# Designing a minibinder for ZraR

The target is the bacterial transcriptional regulatory protein ZraR.

Target sequence: MGTARILVVDDERDYNETIVKRLARRGFLPQSAFSGQQALEALGRDPFDVVLLDILMPGMDGIETLREIKKRFPGPEVILLTGHASVESGVQGMSIGANAYLLKPVDFEELLAAIDQAHERKLLGADTR

Starting binder: NREREERLKEKLELVKEGMGLSDKEFEEFYEEYKEYVKENGIDEDDEEALDEALLKIIVKYYRKKREAQ

Structure prediction before any mutation:
């Protein structure tokens, strides 16, 4: 199994960098983006397998970022994270094509499991084309 | 209370419409939601926990739909 390349999209710098460090220690290849715009720029420059995307960001919100990702960069699987869950954003995100929807603070083992499932799905989707 | 019940009805309507569920699929969704709440001892006055329960079932149903295709 190849090493998953992960883009962590969250405007809270301390949280973002903590997740990146923990994922790197587990052998993944994480990179930070601190806004939806930075995320789209990173996706345009480098390939990623999984995107962890915070829904509530200033400026371009996470649902709109998800929509742009699926339109412009359909390869990676997107896992939504949020500190403030709502049924509306959950339905919106899943209907646009998110792989999962997780509530912060997320149990790290739960996050790892979600990443692994998303990465496996991404690989299977590429093969079946 | 009555306001909380109305908010739940709104959320369930949003689920049915937003997910494109048939009446039968929605009945199955709602039964699974109720079972989850009961099995996990979720307080019916804890709106945040109920929303989290709804979200768990929403994710489960979307994953099933993607697998069925």
């Amino acid at each position: 199994m190849g090493t998953a390349r992960i883009l962590v999209v969250d405007d809270e710098r301390d949280y973002n960098e903590t997740i990146v460090k923990r994922l790197a220690r587990r052998g993944f290849l994480p990179q930070s983006a601190f806004s939806g715009q930075q995320a789209l720029e990173a996706l345009g420059r480098d390939p990623f397998d999984v995107v962890l995307l915070d829904i509530l960001m200033p400026g371009m919100d996470g649902i709109e970022t998800l929509r742009e990702i699926k339109k412009r960069f359909p390869g990676p699987e997107v896992i939504l994270l949020t500190g403030h869950a709502s049924v509306e954003s959950g339905v919106q995100g899943m209907s646009i094509g998110a792989n999962a929807y997780l509530l912060k603070p997320v149990d790290f083992e739960e996050l790892l499991a979600a990443i692994d499932q998303a990465h496996e799905r991404k690989l299977l989707g590429a093969d079946t084309r | 209370n009555r306001e909380r019940e109305e908010r739940l009805k709104e959320k369930l309507e949003l689920v049915k419409e937003g997910m494109g569920l048939s009446d039968k699929e929605f009945e199955e969704f709602y039964e699974e939601y109720k079972e989850y709440v009961k099995e996990n001892g979720i307080d019916e006055d804890d709106e945040e926990a109920l929303d989290e329960a709804l979200l768990k079932i929403i994710v489960k149903y979307y994953r099933k739909k993607r697998e069925a295709q």

All structures and binding outcomes here are computed predictions, not measurements.

## Design 1

Binder Lys11 touches target Val87, and Tyr62 touches Met94 and Ser95. Binder Arg63 hydrogen-bonds to target Asn99 and Gln117, while Arg66 pairs with Glu77. Does changing lysine 11 to valine, tyrosine 62 to histidine, arginine 63 to histidine and arginine 66 to tryptophan give ZraR a stronger partner?

Result: No, a far weaker one is predicted. Links to target Gln117 and Glu77 disappear, which may contribute.

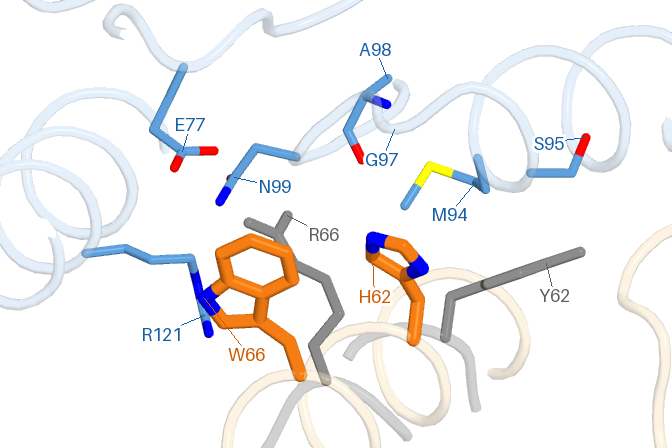
Tyrosine 62 to histidine and arginine 66 to tryptophan near target Met94 and Glu77 (old side chains gray, new orange, target blue). Here and below, any dashes link polar atoms that lie close in one sampled model; the discussion ignores those that don't recur across predictions.

## Design 2

Binder Leu14 touches target Glu88 and Val91; Leu55 touches Ala85, Ser86 and Tyr101. Would changing leucine 14 to serine, leucine 55 to tyrosine, tyrosine 62 to phenylalanine and arginine 63 to lysine compromise the binder's hold?

Result: Yes, severely, in the prediction. No reliable pose emerges, so contacts cannot explain why.

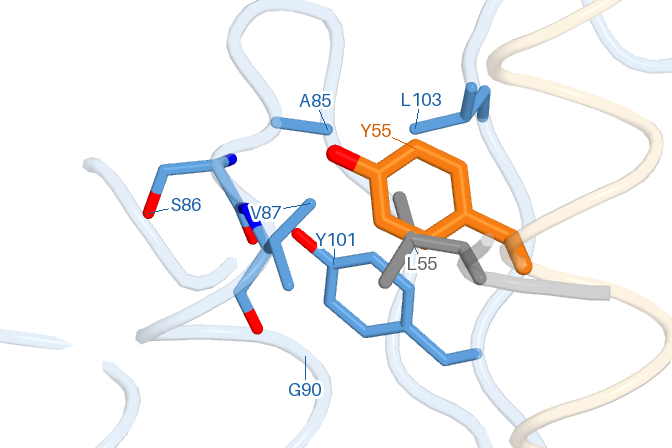
Leucine 55 to tyrosine near target Ala85 and Tyr101.

## Design 3

Binder Leu14 and Tyr62 rest on the target helix bearing Val91 and Met94. Does changing leucine 14 to isoleucine and tyrosine 62 to alanine weaken or strengthen binding?

Result: It strengthens predicted binding, making this design the incumbent, the best so far. Binder Ile58 gains target Val91 and Met94, and binder Gly18 forms a backbone hydrogen bond to Ser95. Removing the ring may let the helices settle closer, though neither replacement is tested alone.

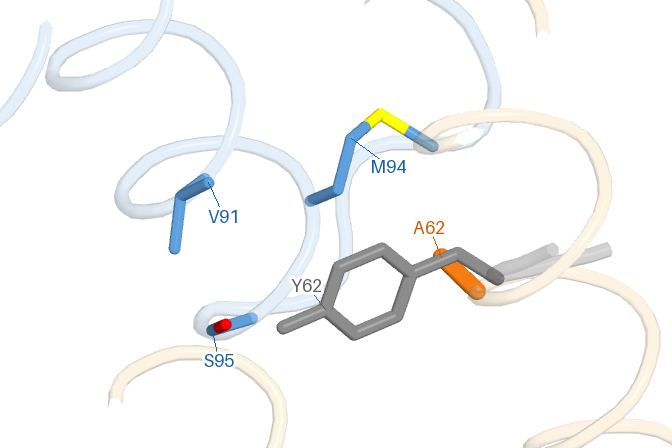
Tyrosine 62 to alanine near target Val91, Met94 and Ser95.

## Design 4

Binder Glu52, Leu54 and Val59 touch target Leu103, Val87 and Met94, respectively. How does binding shift on changing glutamate 52 to isoleucine, leucine 54 to valine, valine 59 to alanine and arginine 63 to glutamine?

Result: Predicted binding shifts sharply downward. Binder Ala59 loses target Met94 and Gln63 lacks arginine's hydrogen bonds, suggesting both are too short.

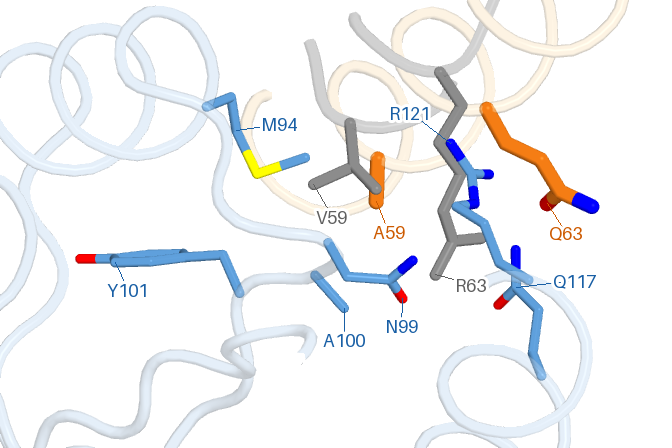
Arginine 63 to glutamine and valine 59 to alanine near target Asn99 and Met94.

## Design 5

Binder Lys11 and Asp51 touch target Val87, and Gly18 bonds to Ser95. Would changing lysine 11 to alanine, glycine 18 to methionine, aspartate 51 to tyrosine and arginine 66 to tryptophan beat the incumbent?

Result: Probably not; it is predicted to fall far short. The binder's placement is too uncertain to show why.

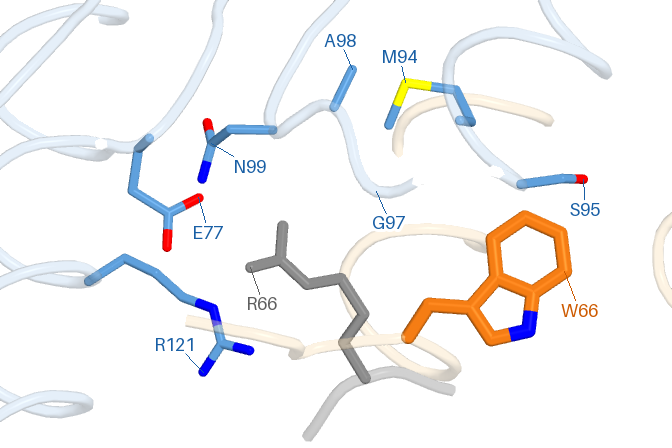
Arginine 66 to tryptophan, overlaid on the earlier pose, near target Glu77 and Arg121.

## Design 6

Binder Met19 grazes target Val91 and Ser95, Leu55 meets Tyr101, and Ile58 covers Val91 and Met94. Does changing methionine 19 to phenylalanine, leucine 55 to lysine, isoleucine 58 to serine and arginine 66 to lysine make a stronger partner?

Result: No, a much weaker one is predicted, without a dependable pose. Polar residues at 55 and 58 plausibly suit this hydrophobic surface poorly.

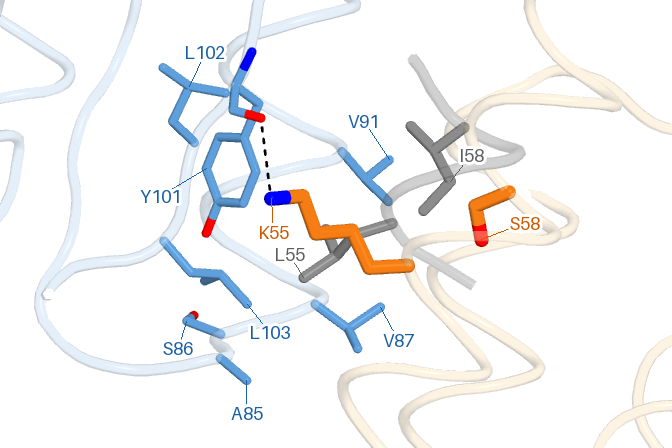
Leucine 55 to lysine and isoleucine 58 to serine near target Tyr101 and Val91.

## Design 7

Binder Leu54 and Ile58 lie against target Val87 and Val91, respectively. Would changing leucine 54 to tyrosine and isoleucine 58 to threonine compromise the hold?

Result: Yes, the modelled hold suffers greatly, and no clear placement emerges. The target's valines may prefer aliphatic neighbours to hydroxyl-bearing ones.

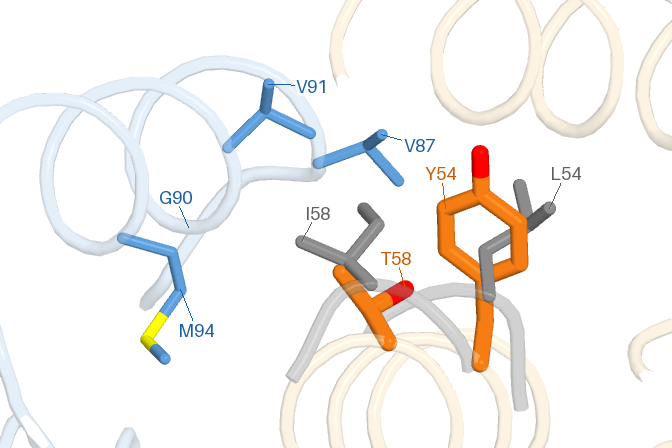
Isoleucine 58 to threonine and leucine 54 to tyrosine near target Val87 and Val91.

## Design 8

Binder Glu52 touches target Leu103, and Ala62 touches Met94. Does changing glutamate 52 to leucine and alanine 62 to leucine weaken or strengthen binding?

Result: It greatly weakens predicted binding. Binder Leu52 adds target Ala85, but Ile58 loses Val91. Bulk at 62 may wedge the helices apart.

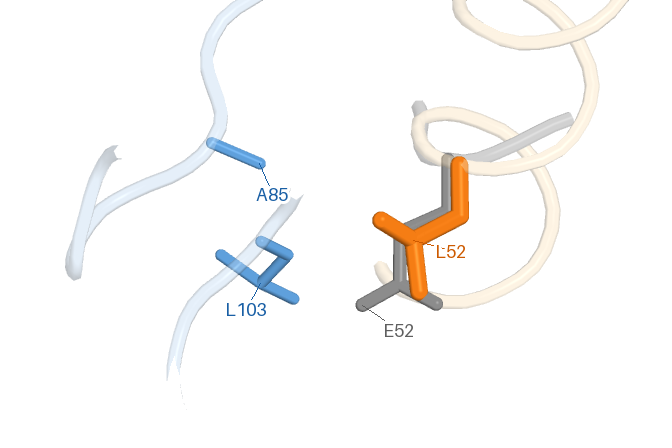
Glutamate 52 to leucine near target Ala85 and Leu103.

## Design 9

Binder Val15 touches target Val91; Arg66 bonds to Glu77 and the Gly97 backbone. How does binding shift on changing valine 15 to lysine and arginine 66 to lysine?

Result: Computed binding drops steeply, leaving no trustworthy pose. Lysine may bury a charge at 15 or miss arginine's hydrogen bonds at 66.

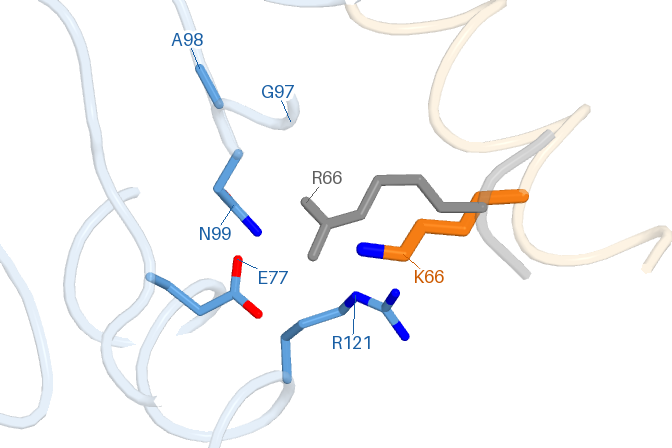
Arginine 66 to lysine, overlaid on the earlier pose, near target Glu77 and Gly97.

## Design 10

Binder Ile14 skims target Glu88 and Val91, while Gly18 bonds to Ser95. Would changing isoleucine 14 to serine, glycine 18 to lysine, leucine 54 to isoleucine and arginine 66 to serine beat the incumbent?

Result: Probably not; predicted binding falls far short. Binder Lys18 forms a salt bridge with target Glu88, but neither serine holds a contact, perhaps outweighing that gain.

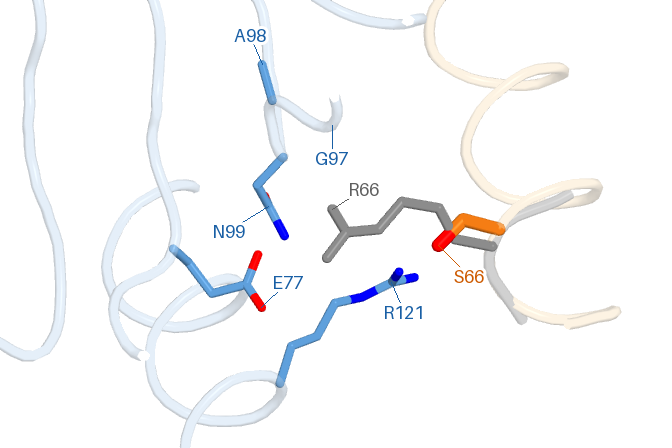
Arginine 66 to serine near target Glu77 and Gly97.

## Design 11

Binder Asp51, Glu52 and Leu55 meet target Val87, Leu103 and Tyr101, respectively. Does changing aspartate 51 to asparagine, glutamate 52 to arginine, leucine 55 to isoleucine and arginine 63 to lysine make a stronger partner?

Result: No, a roughly equivalent one is predicted, so the incumbent stays. Binder Arg52 and Ile55 retain target Leu103 and Tyr101, while Lys63 only brushes Asn99 and Gln117. Salt bridges to target Glu77 and Glu110 vanish, suggesting neither is essential.

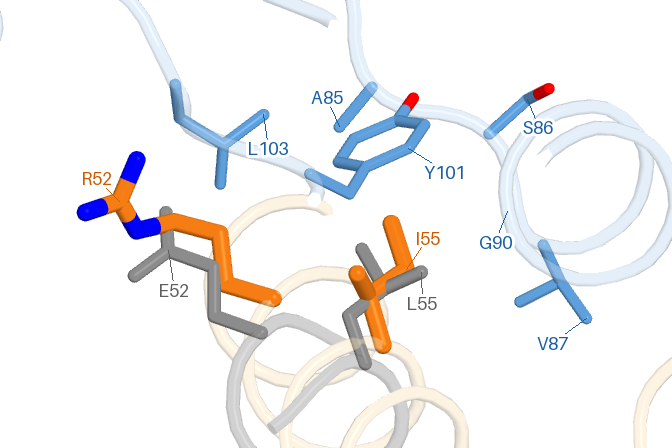
Leucine 55 to isoleucine and glutamate 52 to arginine near target Tyr101 and Leu103.

## Design 12

Binder Met19 grazes target Val91 and Ser95, and Glu52 touches Leu103; binder Glu10 and Leu21 make no lasting contact. Would changing glutamate 10 to lysine, methionine 19 to phenylalanine, leucine 21 to glutamine and glutamate 52 to arginine compromise the hold?

Result: Unlikely; the predicted hold tightens, and all four replacements carry forward. Binder Phe19 presses against target Val91, Met94 and Ser95. Its broad ring probably fills this patch better than flexible methionine, though the other replacements may contribute.

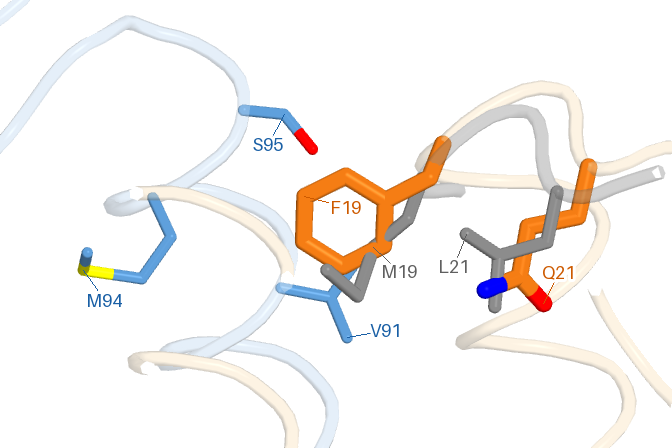
Methionine 19 to phenylalanine and leucine 21 to glutamine, with target Val91, Met94 and Ser95.

## Design 13

Binder Phe19 covers that patch, and Arg63 bonds to target Asn99 and Gln117. Does changing phenylalanine 19 to valine and arginine 63 to leucine weaken or strengthen binding?

Result: It greatly weakens modelled binding. Binder Val19 scarcely reaches the target, and Leu63 touches target Met94 but has no polar tip for hydrogen bonding. Either loss could be responsible.

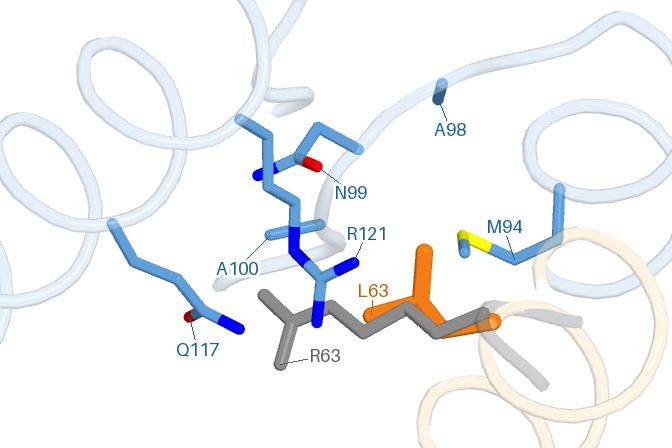
Arginine 63 to leucine near target Met94, Asn99 and Gln117.

## Design 14

Binder Glu28 and Glu67 lack stable target contacts. How does binding shift on changing glutamate 28 to asparagine and glutamate 67 to alanine?

Result: Predicted binding hardly shifts, and the incumbent stays. Binder Ala67 merely brushes target Arg121, so both positions seem peripheral.

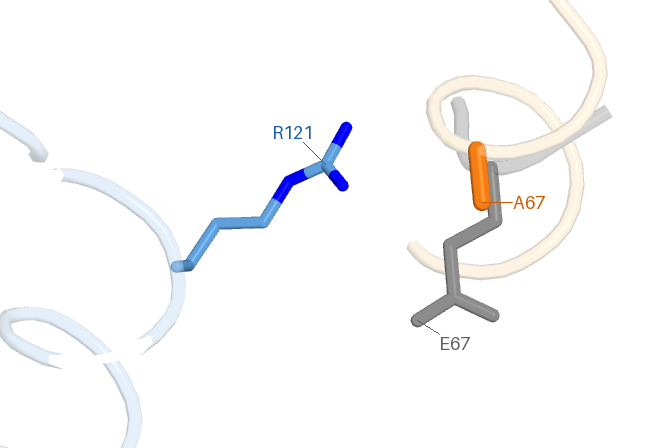
Glutamate 67 to alanine near target Arg121.

## Design 15

Binder Leu50, like Glu67, has no consistent target partner. Would changing leucine 50 to valine and glutamate 67 to alanine beat the incumbent?

Result: Probably not; they are predicted to be about even, and the incumbent remains. Neither new residue engages ZraR, which likely explains the tie.

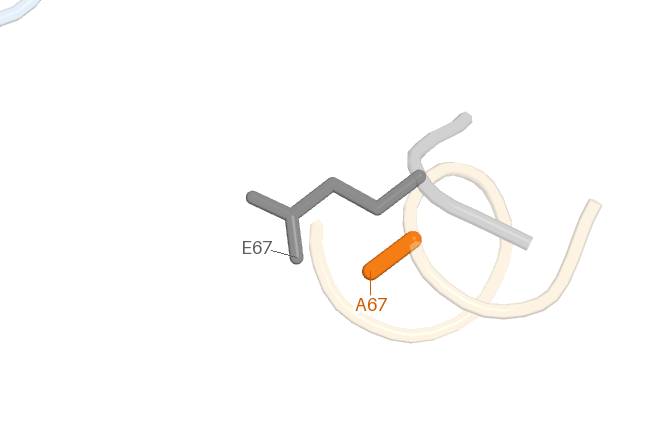
Glutamate 67 to alanine, with no target residue close enough to draw.

## Design 16

Binder Phe19, Ile58 and Ala62 share target Met94, while Arg66 bonds to Glu77 and Gly97. Does changing phenylalanine 19 to leucine, isoleucine 58 to valine, alanine 62 to isoleucine and arginine 66 to glutamine make a stronger partner?

Result: No, a far weaker one is predicted. Binder Leu19 and Val58 lose target Met94, which Ile62 retains, and Gln66 bonds to target Arg121 instead. Thinner packing probably contributes.

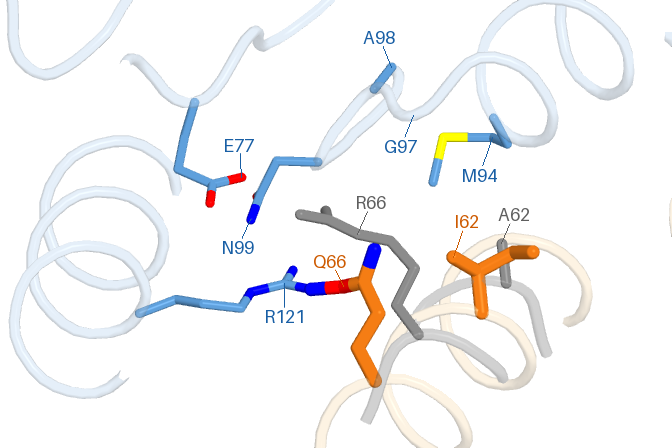
Arginine 66 to glutamine and alanine 62 to isoleucine near target Arg121 and Met94.

## What ZraR wants from a binder

Design 12, which includes the replacements from design 3, is best overall, with far better predicted binding than the start.

Final sequence: NREREERLKKKLEIVKEGFGQSDKEFEEFYEEYKEYVKENGIDEDDEEALDRALLKIIVKYARKKREAQ

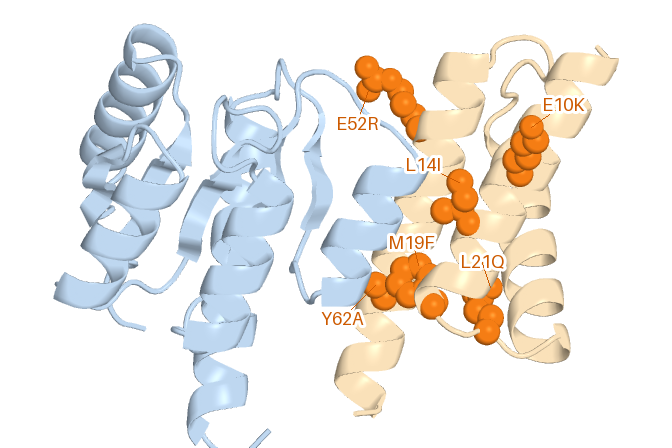
The final complex, with target pale blue, binder pale orange and side chains differing from the start as orange spheres.

The predictions favor hydrophobic cover for target Val87, Val91 and Met94: an aromatic ring at binder position 19 and aliphatic side chains at 14, 15, 54, 58 and 59. They also favor leucine or isoleucine at 55, against target Tyr101. Small binder residues, Gly18 and Ala62, appear to allow a close approach.

At the polar edge, they favor binder Arg63 reaching target Asn99 and Gln117, although lysine is tolerated in one design, and binder Arg66 reaching target Glu77 and Gly97.

They disfavor bulk at 18 or 62, polar residues in the hydrophobic patch, and replacing Arg66. Because replacements always come in groups, each preference remains an inference.